The binder covered a patch of the DUF669 domain-containing protein from Eubacteriales where several strands, nearby loops and a stretch of helix present a mix of aromatic, aliphatic and charged side chains. All structures and outcomes here were computed, and none was tested in the laboratory.

Target sequence: MSDFENKEIGWDEEINNEGQDFEPLPAGAYEFTVASMERARFQGSEKMAACNMANLELLVTDKDGNERKVFDSLYLNTKAEWRLSQFFLSIGQKKKGEPLRPNWNEVPGSAGKVELIVNSYTDKNGNPKRNNKVSKYLPYEPKKFTAGNF

Starting binder, 94 residues: QYFYYYYDDYYYFLTLLNLLFDYYISGDDKFEKFLKKLLEAGTPSKETIEKALKELSPSDAQSFRNLVEQSSDTFEFFRNNPDKFVKFLDWFLQ

Here is the predicted structure of the unmutated complex.
């Protein structure tokens, strides 16, 4: 691999290597943990009123054990209630067919399952860029039920 | 309620819903016109999607094509179930 070089750069040396963008994870399903949650405010749009929102930082682990940060936002608005339900079902707070009063303090550190896609966009400089986006949150059954029955 | 009858149907509705939700939040009138064209066509075939994508900028249209390719099983499901596709879009656009 060509990037094994580890050499000092002198104070007067030119620099040219700008690095590479991180490769997004392939589209697919991944386990995640919520690394952090920040309470914020969505300012609204023509279609959706202003509301509180939760900005999530997800740690997603691929099959090689590499971790990748993926960001998502949850909107506290009735038009987005389905996405809140999807998220809380995934992290195990909500059960199907039962109402939930979310426990936001327990969201950091929660584990679930997420389907990712690769999002393509053009940045302000006209350069093609790619990142991951959450396609959906998936049902997740952690292994704690199997511990007592072996 | 309509999304909970069967796990397989729920999976595909939820995938499509999540793909479209960011555009809904933006309030972009062009994306609403795009979806109304798909609703009028009644099916998400390659031809009907391409015709509807003319409502979007070239950059947005290409971004959507990439999403379709990554979720091809979901779009195939709705091609095979046009009644469900129409019901979803009617609900989504309310």
């Amino acid at each position: 691999m060509s990037d094994f070089e580890n050499k000092e750069i002198g104070w007067d040396e030119e620099i040219n290597n700008e690095g590479q963008d991180f490769e997004p994870l392939p589209a697919g399903a991944y386990e995640f943990t919520v690394a952090s949650m920040e309470r914020a405010r969505f300012q609204g749009s023509e279609k959706m009123a202003a509301c509180n929102m939760a900005n999530l930082e997800l740690l997603v682990t691929d099959k090689d054990g590499n971790e990748r940060k993926v960001f998502d936002s949850l909107y506290l608005n009735t038009k987005a209630e389905w996405r809140l339900s999807q998220f809380f079902l995934s992290i195990g707070q909500k059960k199907k067919g039962e109402p939930l009063r979310p426990n936001w303090n327990e969201v950091p550190g929660s584990a679930g399952k997420v389907e990712l896609i690769v999002n393509s966009y053009t940045d302000k400089n006209g350069n093609p860029k790619r990142n991951n986006k959450v396609s959906k949150y998936l049902p997740y059954e952690p292994k704690k039920f199997t511990a007592g029955n072996f | 309620q309509y999304f909970y009858y069967y796990y397989d149907d729920y999976y595909y509705f939820l995938t499509l819903l999540n793909l479209l939700f960011d555009y809904y939040i933006s309030g972009d009138d062009k994306f609403e016109k795009f979806l109304k064209k798909l609703l009028e066509a009644g099916t998400p075939s390659k031809e009907t999607i391409e015709k509807a994508l003319k409502e979007l900028s070239p950059s947005d249209a290409q971004s959507f094509r990439n999403l379709v390719e990554q979720s091809s099983d979901t779009f195939e499901f709705f091609r095979n179930n046009p009644d469900k596709f129409v019901k979803f879009l009617d609900w989504f656009l309310q």

Each mutant was compared with the baseline, the best design up to that point. The starting binder served first, although its position on the target could not be reliably modelled.

## Mutant 1: Y24Q

Y24Q replaced an aromatic ring in binder helix 1 with an amide. Tyr24 had no dependable contacts. Given this substitution, the binder was predicted to bind no differently. Its placement stayed uncertain, and the baseline stood.

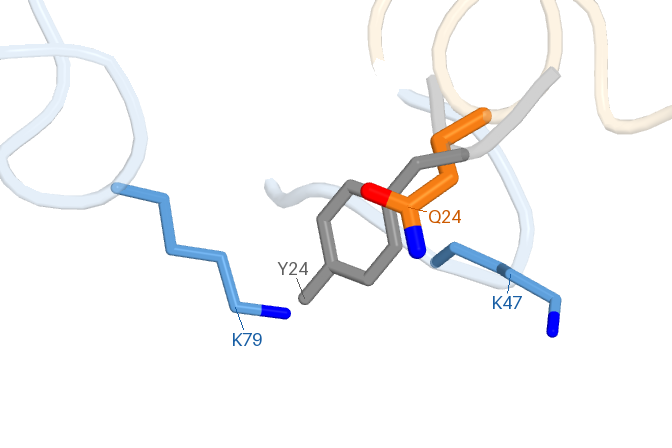
Y24Q near target Lys47 and Lys79, with the old side chain gray, the new one orange and target residues blue. The close-ups each come from a single predicted structure, whose polar contacts are dashed; the text counts only contacts that most of the models share.

## Mutant 2: L17H

L17H changed a helix 1 leucine whose partners were unknown. Predicted binding moved neither up nor down. His17 hydrogen-bonded to the backbone of target Lys79, apparently to little benefit, and was not kept.

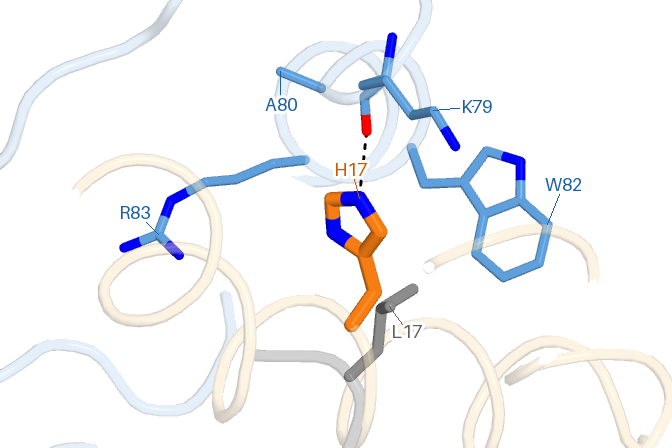
L17H with target Lys79, Ala80, Trp82 and Arg83.

## Mutant 3: G27A

G27A added a methyl group to a binder loop with no established contacts. Predicted affinity stayed at baseline. Ala27 only grazed target Ser45, Glu46 and Lys47, probably too lightly to matter, so glycine remained.

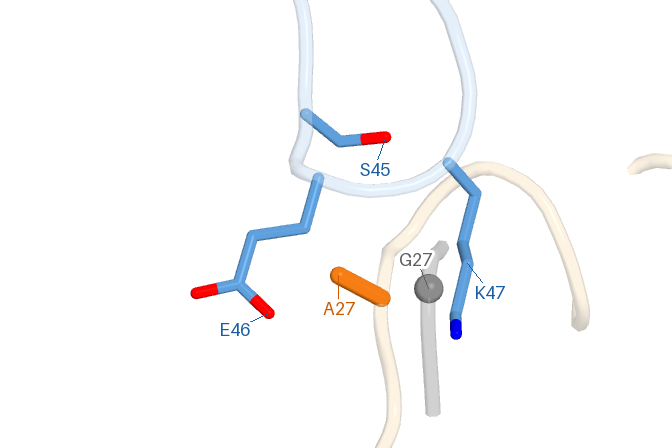
G27A beside target Ser45, Glu46 and Lys47.

## Mutant 4: I25F

I25F put a ring in place of a branched helix 1 side chain, also without known partners. The prediction flagged a possible affinity loss. With neither version reliably placed, contacts could not explain it, and isoleucine stayed.

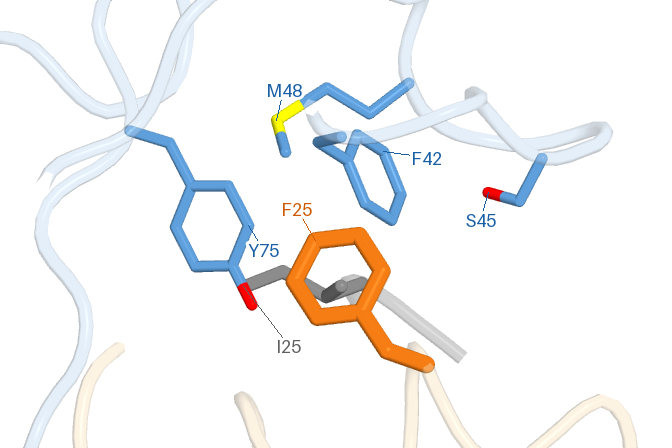
I25F with target Phe42, Ser45, Met48 and Tyr75.

## Mutant 5: Y11F/D22H/Q70E

Y11F/D22H/Q70E removed a hydroxyl and an acid from helix 1 and added an acid to helix 4. None of the old residues had trustworthy contacts. The computed effect on binding was unfavorable. The mutant's position was also unresolved, and it was dropped without a clear cause.

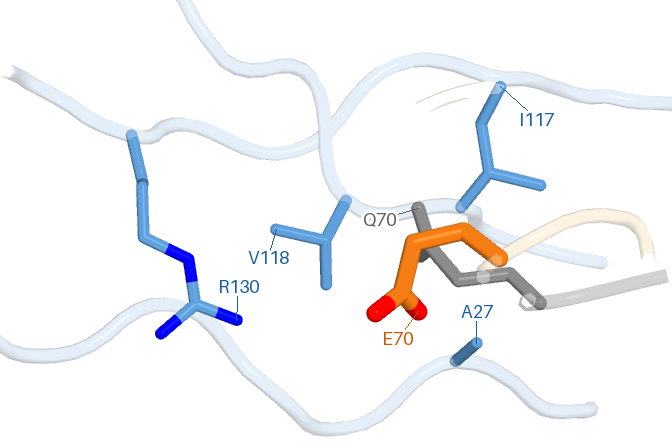
Q70E with target Ala27, Ile117, Val118 and Arg130.

## Mutant 6: Y11M/D22G/E32R

Y11M/D22G/E32R altered the same helix 1 positions and reversed a charge in helix 2, again with no known contacts to go on. Predicted binding worsened, and the baseline held. No reliable placement emerged, though both this mutant and the previous one had given up Tyr11 and Asp22.

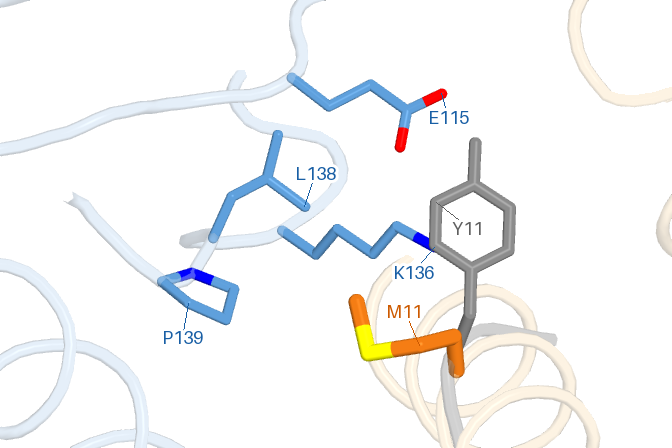
Y11M with target Glu115, Lys136, Leu138 and Pro139.

## Mutant 7: S63N

S63N exchanged a helix 4 serine, whose partners were undefined, for a longer amide. With it, the binder was expected to bind better, and this became the baseline. Asn63 hydrogen-bonded to target Asn119 and the backbone of Ser120, and rested against Ser120. An amide both donates and accepts hydrogen bonds, which may have helped fix the binder against this strand.

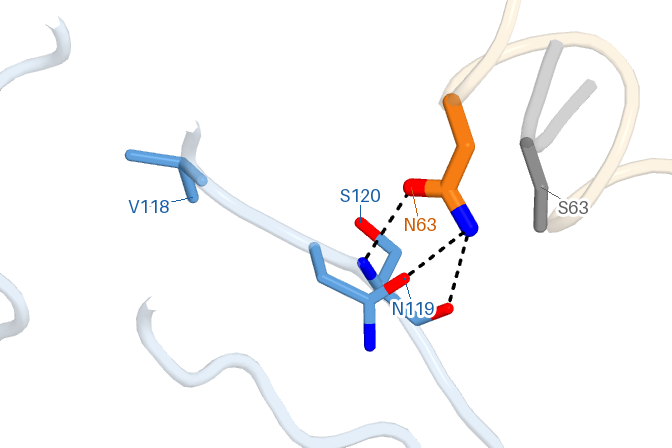
S63N with target Val118, Asn119 and Ser120.

## Mutant 8: L14Q/L17G/E32D

L14Q/L17G/E32D removed two helix 1 leucines that lay against target Trp82 and shortened an acid paired with target Lys47. Predicted binding went up, and all three substitutions were carried forward.

Gln14 met target Gln86, Gly17 hardly reached Trp82, and Asp32 kept the salt bridge while also leaning on Lys47. Binder Asn18 gained a hydrogen bond to Gln86, Phe21 settled against target Arg83, and Tyr24 replaced Tyr23 against Lys47, though other contacts were lost. Less bulk may have let helix 1 seat better, but no substitution could be credited alone.

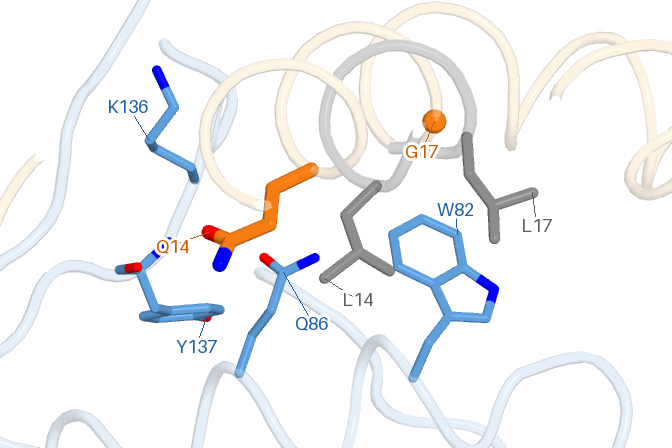
L14Q and L17G with target Trp82, Gln86, Lys136 and Tyr137.

## Mutant 9: N18S/D32E/Q94V

N18S/D32E/Q94V began from well-connected residues. Binder Asn18 touched target Trp82 and Ser135 and hydrogen-bonded to Arg83, Gln86 and the Ser135 backbone. Asp32 paired with target Lys47, and the backbone of Gln94 bonded to target Lys79. Predicted affinity fell below baseline, so the set was discarded.

Ser18 retained Arg83 and Ser135 but lost Trp82 and Gln86. Glu32 preserved the salt bridge, Val94 merely brushed Lys79, and binder Phe21 left Arg83. Serine was plausibly too short to span the target's helix and strand, though position 94 could also have contributed.

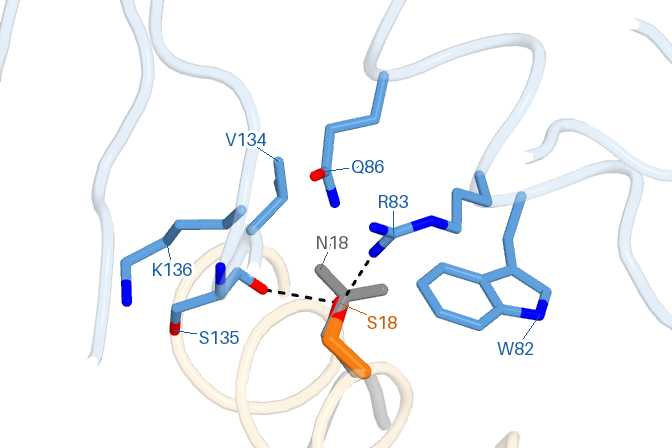
N18S with target Trp82, Arg83, Gln86, Val134, Ser135 and Lys136.

## Mutant 10: G17Y/I25V/Q70N

G17Y/I25V/Q70N enlarged one residue and shortened two. Binder Gly17 skimmed target Trp82. Ile25 nestled against target Phe42, Met48 and Tyr75, with a backbone hydrogen bond to Ser45. Gln70 lay on target Ala27, Ile117 and Val118, bonding to the Val118 backbone. The prediction flagged a large affinity loss, and the baseline remained.

Val25 kept the same partners, while Asn70 only grazed Ala27. Tyr17 made new contacts with target Lys79, Ala80, Trp82 and Arg83, but the binder shifted, and its Asn18 and Trp91 left Trp82. The ring may have displaced useful packing, and the shorter amide probably could not reach the strand. New contacts need not compensate for those they disturb.

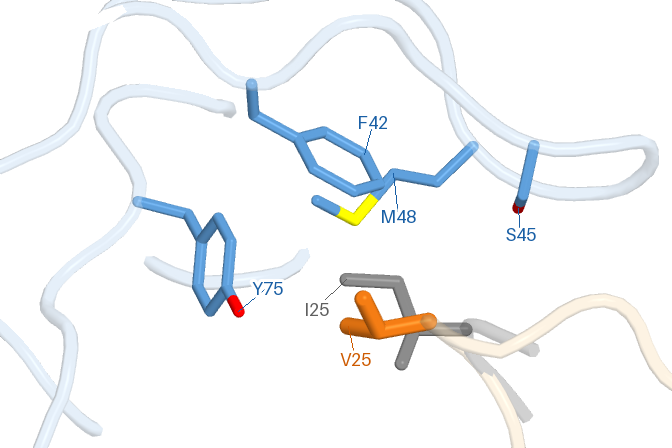
I25V with target Phe42, Ser45, Met48 and Tyr75.

## Mutant 11: L67W

L67W enlarged a helix 4 leucine that rested on target Ile117. Its computed effect on binding was favorable, making it the new baseline. Trp67 kept Ile117, extended to target Lys133 and hydrogen-bonded to Asn119. The broad indole likely suited this surface by covering both isoleucine and the carbon chain of lysine while offering a hydrogen-bond donor.

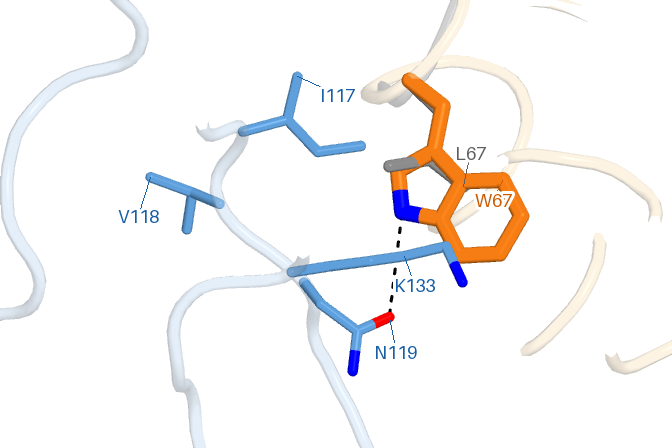
L67W with target Ile117, Val118, Asn119 and Lys133.

## Mutant 12: Q14L/W67L/W91Y

Q14L/W67L/W91Y restored two leucines and shrank an aromatic in helix 6. Binder Gln14 had touched target Gln86 and Lys136, Trp67 had engaged Ile117, Asn119 and Lys133, and Trp91 had lain against Trp82. Predicted binding worsened sharply, and the mutant was dropped.

Leu14 traded Lys136 for Trp82, Leu67 reached only Ile117, and Tyr91 left Trp82, scarcely touching target Lys79. Undoing L67W probably explained part of the decline, while the shares of the other substitutions were unresolved.

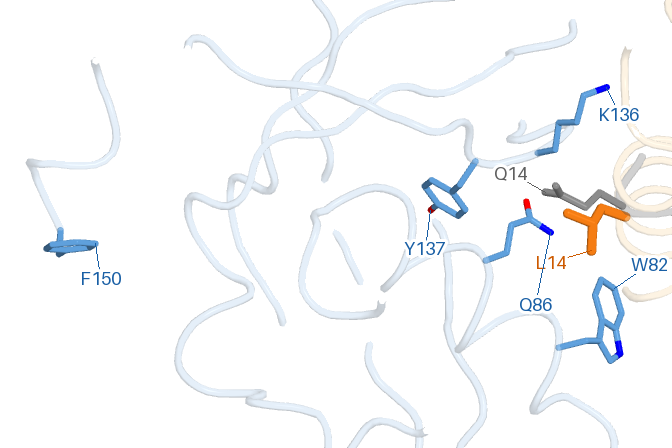
Q14L with target Trp82, Gln86, Lys136, Tyr137 and Phe150.

## Mutant 13: Y4E

Y4E placed an acid in the binder's N-terminal loop, where Tyr4 had no lasting target contact. So altered, the binder was expected to bind about as before. Glu4 found no partner either, the likely reason, and was not adopted.

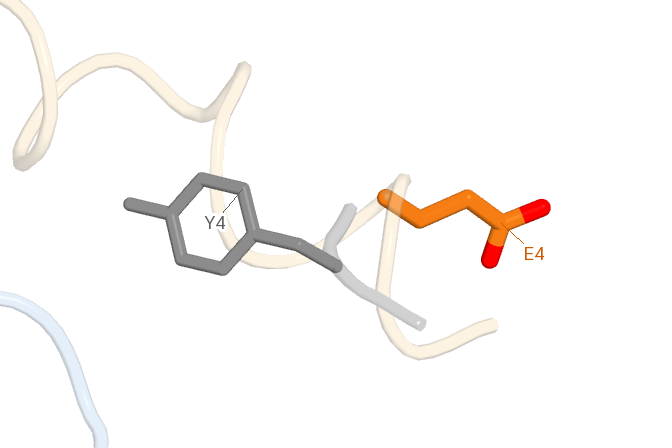
Y4E, with the old binder overlaid on the new pose and no target residue near enough to draw.

## Mutant 14: D22L/G27A/S71A

D22L/G27A/S71A made three positions more hydrophobic. Binder Asp22 formed a salt bridge with target Lys133, Gly27 skirted target Ser45 to Lys47, and Ser71 brushed target Ile117. Predicted binding went steeply down, leaving the baseline unchanged.

Leu22 touched Lys133 but could not pair with its charge, Ala27 grazed only Glu46, and Ala71 lost contact. Binder Ile25 also left target Phe42. Since G27A alone had been neutral, albeit in an earlier background, the missing salt bridge was the leading suspect. Mutants 5 and 6 fitted this reading, although Asp22 was never changed alone.

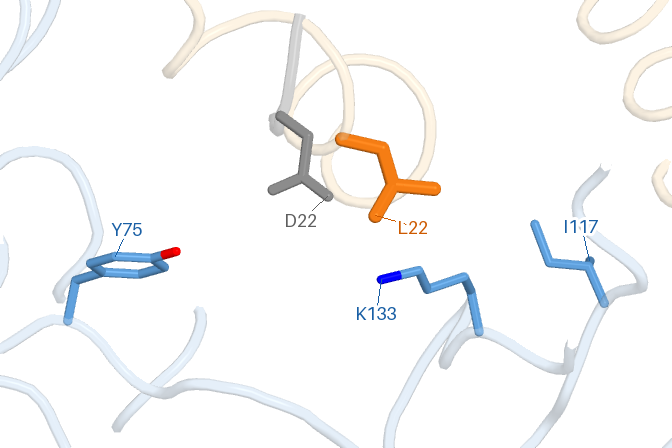
D22L with target Tyr75, Ile117 and Lys133.

## Mutant 15: Y7D

Y7D replaced another N-terminal loop tyrosine that had no persistent partner. Predicted affinity remained level with the baseline, which was retained. Asp7 also stayed clear of the target. Binder Tyr6 and Tyr11 picked up contacts with target Lys96 and Pro139, respectively, without evident benefit.

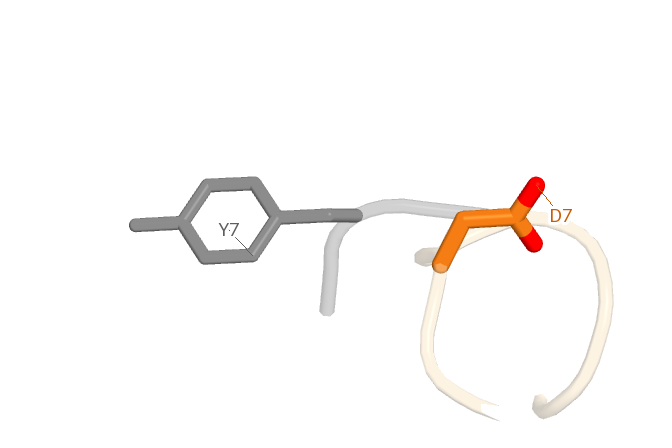
Y7D, with no target residue near enough to draw.

## Mutant 16: Y6D/Q62E/S71K

Y6D/Q62E/S71K introduced three charges. Binder Tyr6 and Gln62 lacked consistent target contacts, and Ser71, in the loop after helix 4, only brushed target Ile117. The prediction flagged a possible affinity gain, and all three were kept.

Asp6 and Glu62 remained uninvolved, whereas Lys71 formed a salt bridge with target Glu115, lay along Ile117 and hydrogen-bonded to Ser135. Binder Tyr11 also settled against Glu115, and Gln14 bonded to target Lys136 as Thr15 let go of it. Lysine's long carbon chain and charged tip made it the likeliest contributor, but it was not tested alone.

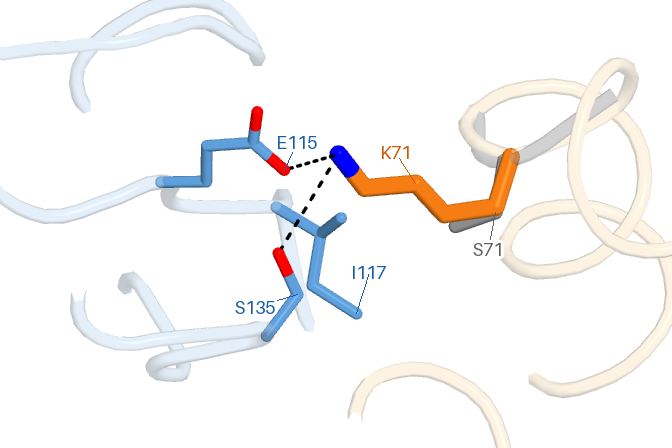
S71K with target Glu115, Ile117 and Ser135.

## What the predictions favored

The best design carried Y6D/L14Q/L17G/E32D/Q62E/S63N/L67W/S71K. It was predicted to bind far better than the start, with a confidently modelled interface.

Final binder: QYFYYDYDDYYYFQTLGNLLFDYYISGDDKFDKFLKKLLEAGTPSKETIEKALKELSPSDAENFRNWVEQKSDTFEFFRNNPDKFVKFLDWFLQ

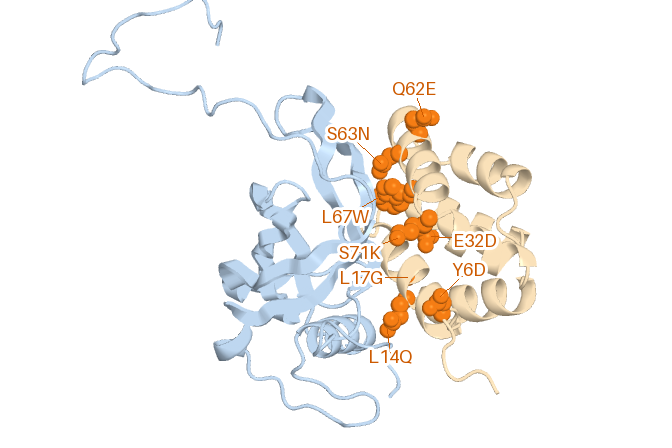
The whole final complex, with the target pale blue, the binder pale orange and side chains differing from the start as orange spheres.

Binder helix 1 carried much of the interface. The predictions favored hydrophobic Phe21 and Ile25 against target Met48 and Tyr75, with amides at 14 and 18 beside target Trp82 and Gln86, little bulk at 17, and Trp91 also covering Trp82. Binder Tyr11 and Tyr24 added packing and hydrogen bonds at target Glu115 and Lys79, respectively.

Along the target strand from Ile117 to Ser120, they favored Asn63, a large aromatic at 67 and the reach of Gln70. Single substitutions supported Asn63 and Trp67 most directly, although the bond from Trp67 to target Asn119 was absent in the final model. Charges were best matched, with binder acids at 22 and 32 facing target Lys133 and Lys47, and binder Lys71 facing Glu115.

The predictions argued against phenylalanine at 25 and, from combined substitutions only, against removing the acid at 22, shortening the amides at 18 and 70, or placing tyrosine at 17 or 91. Changes at 4 and 7, away from the target, offered no predicted gain.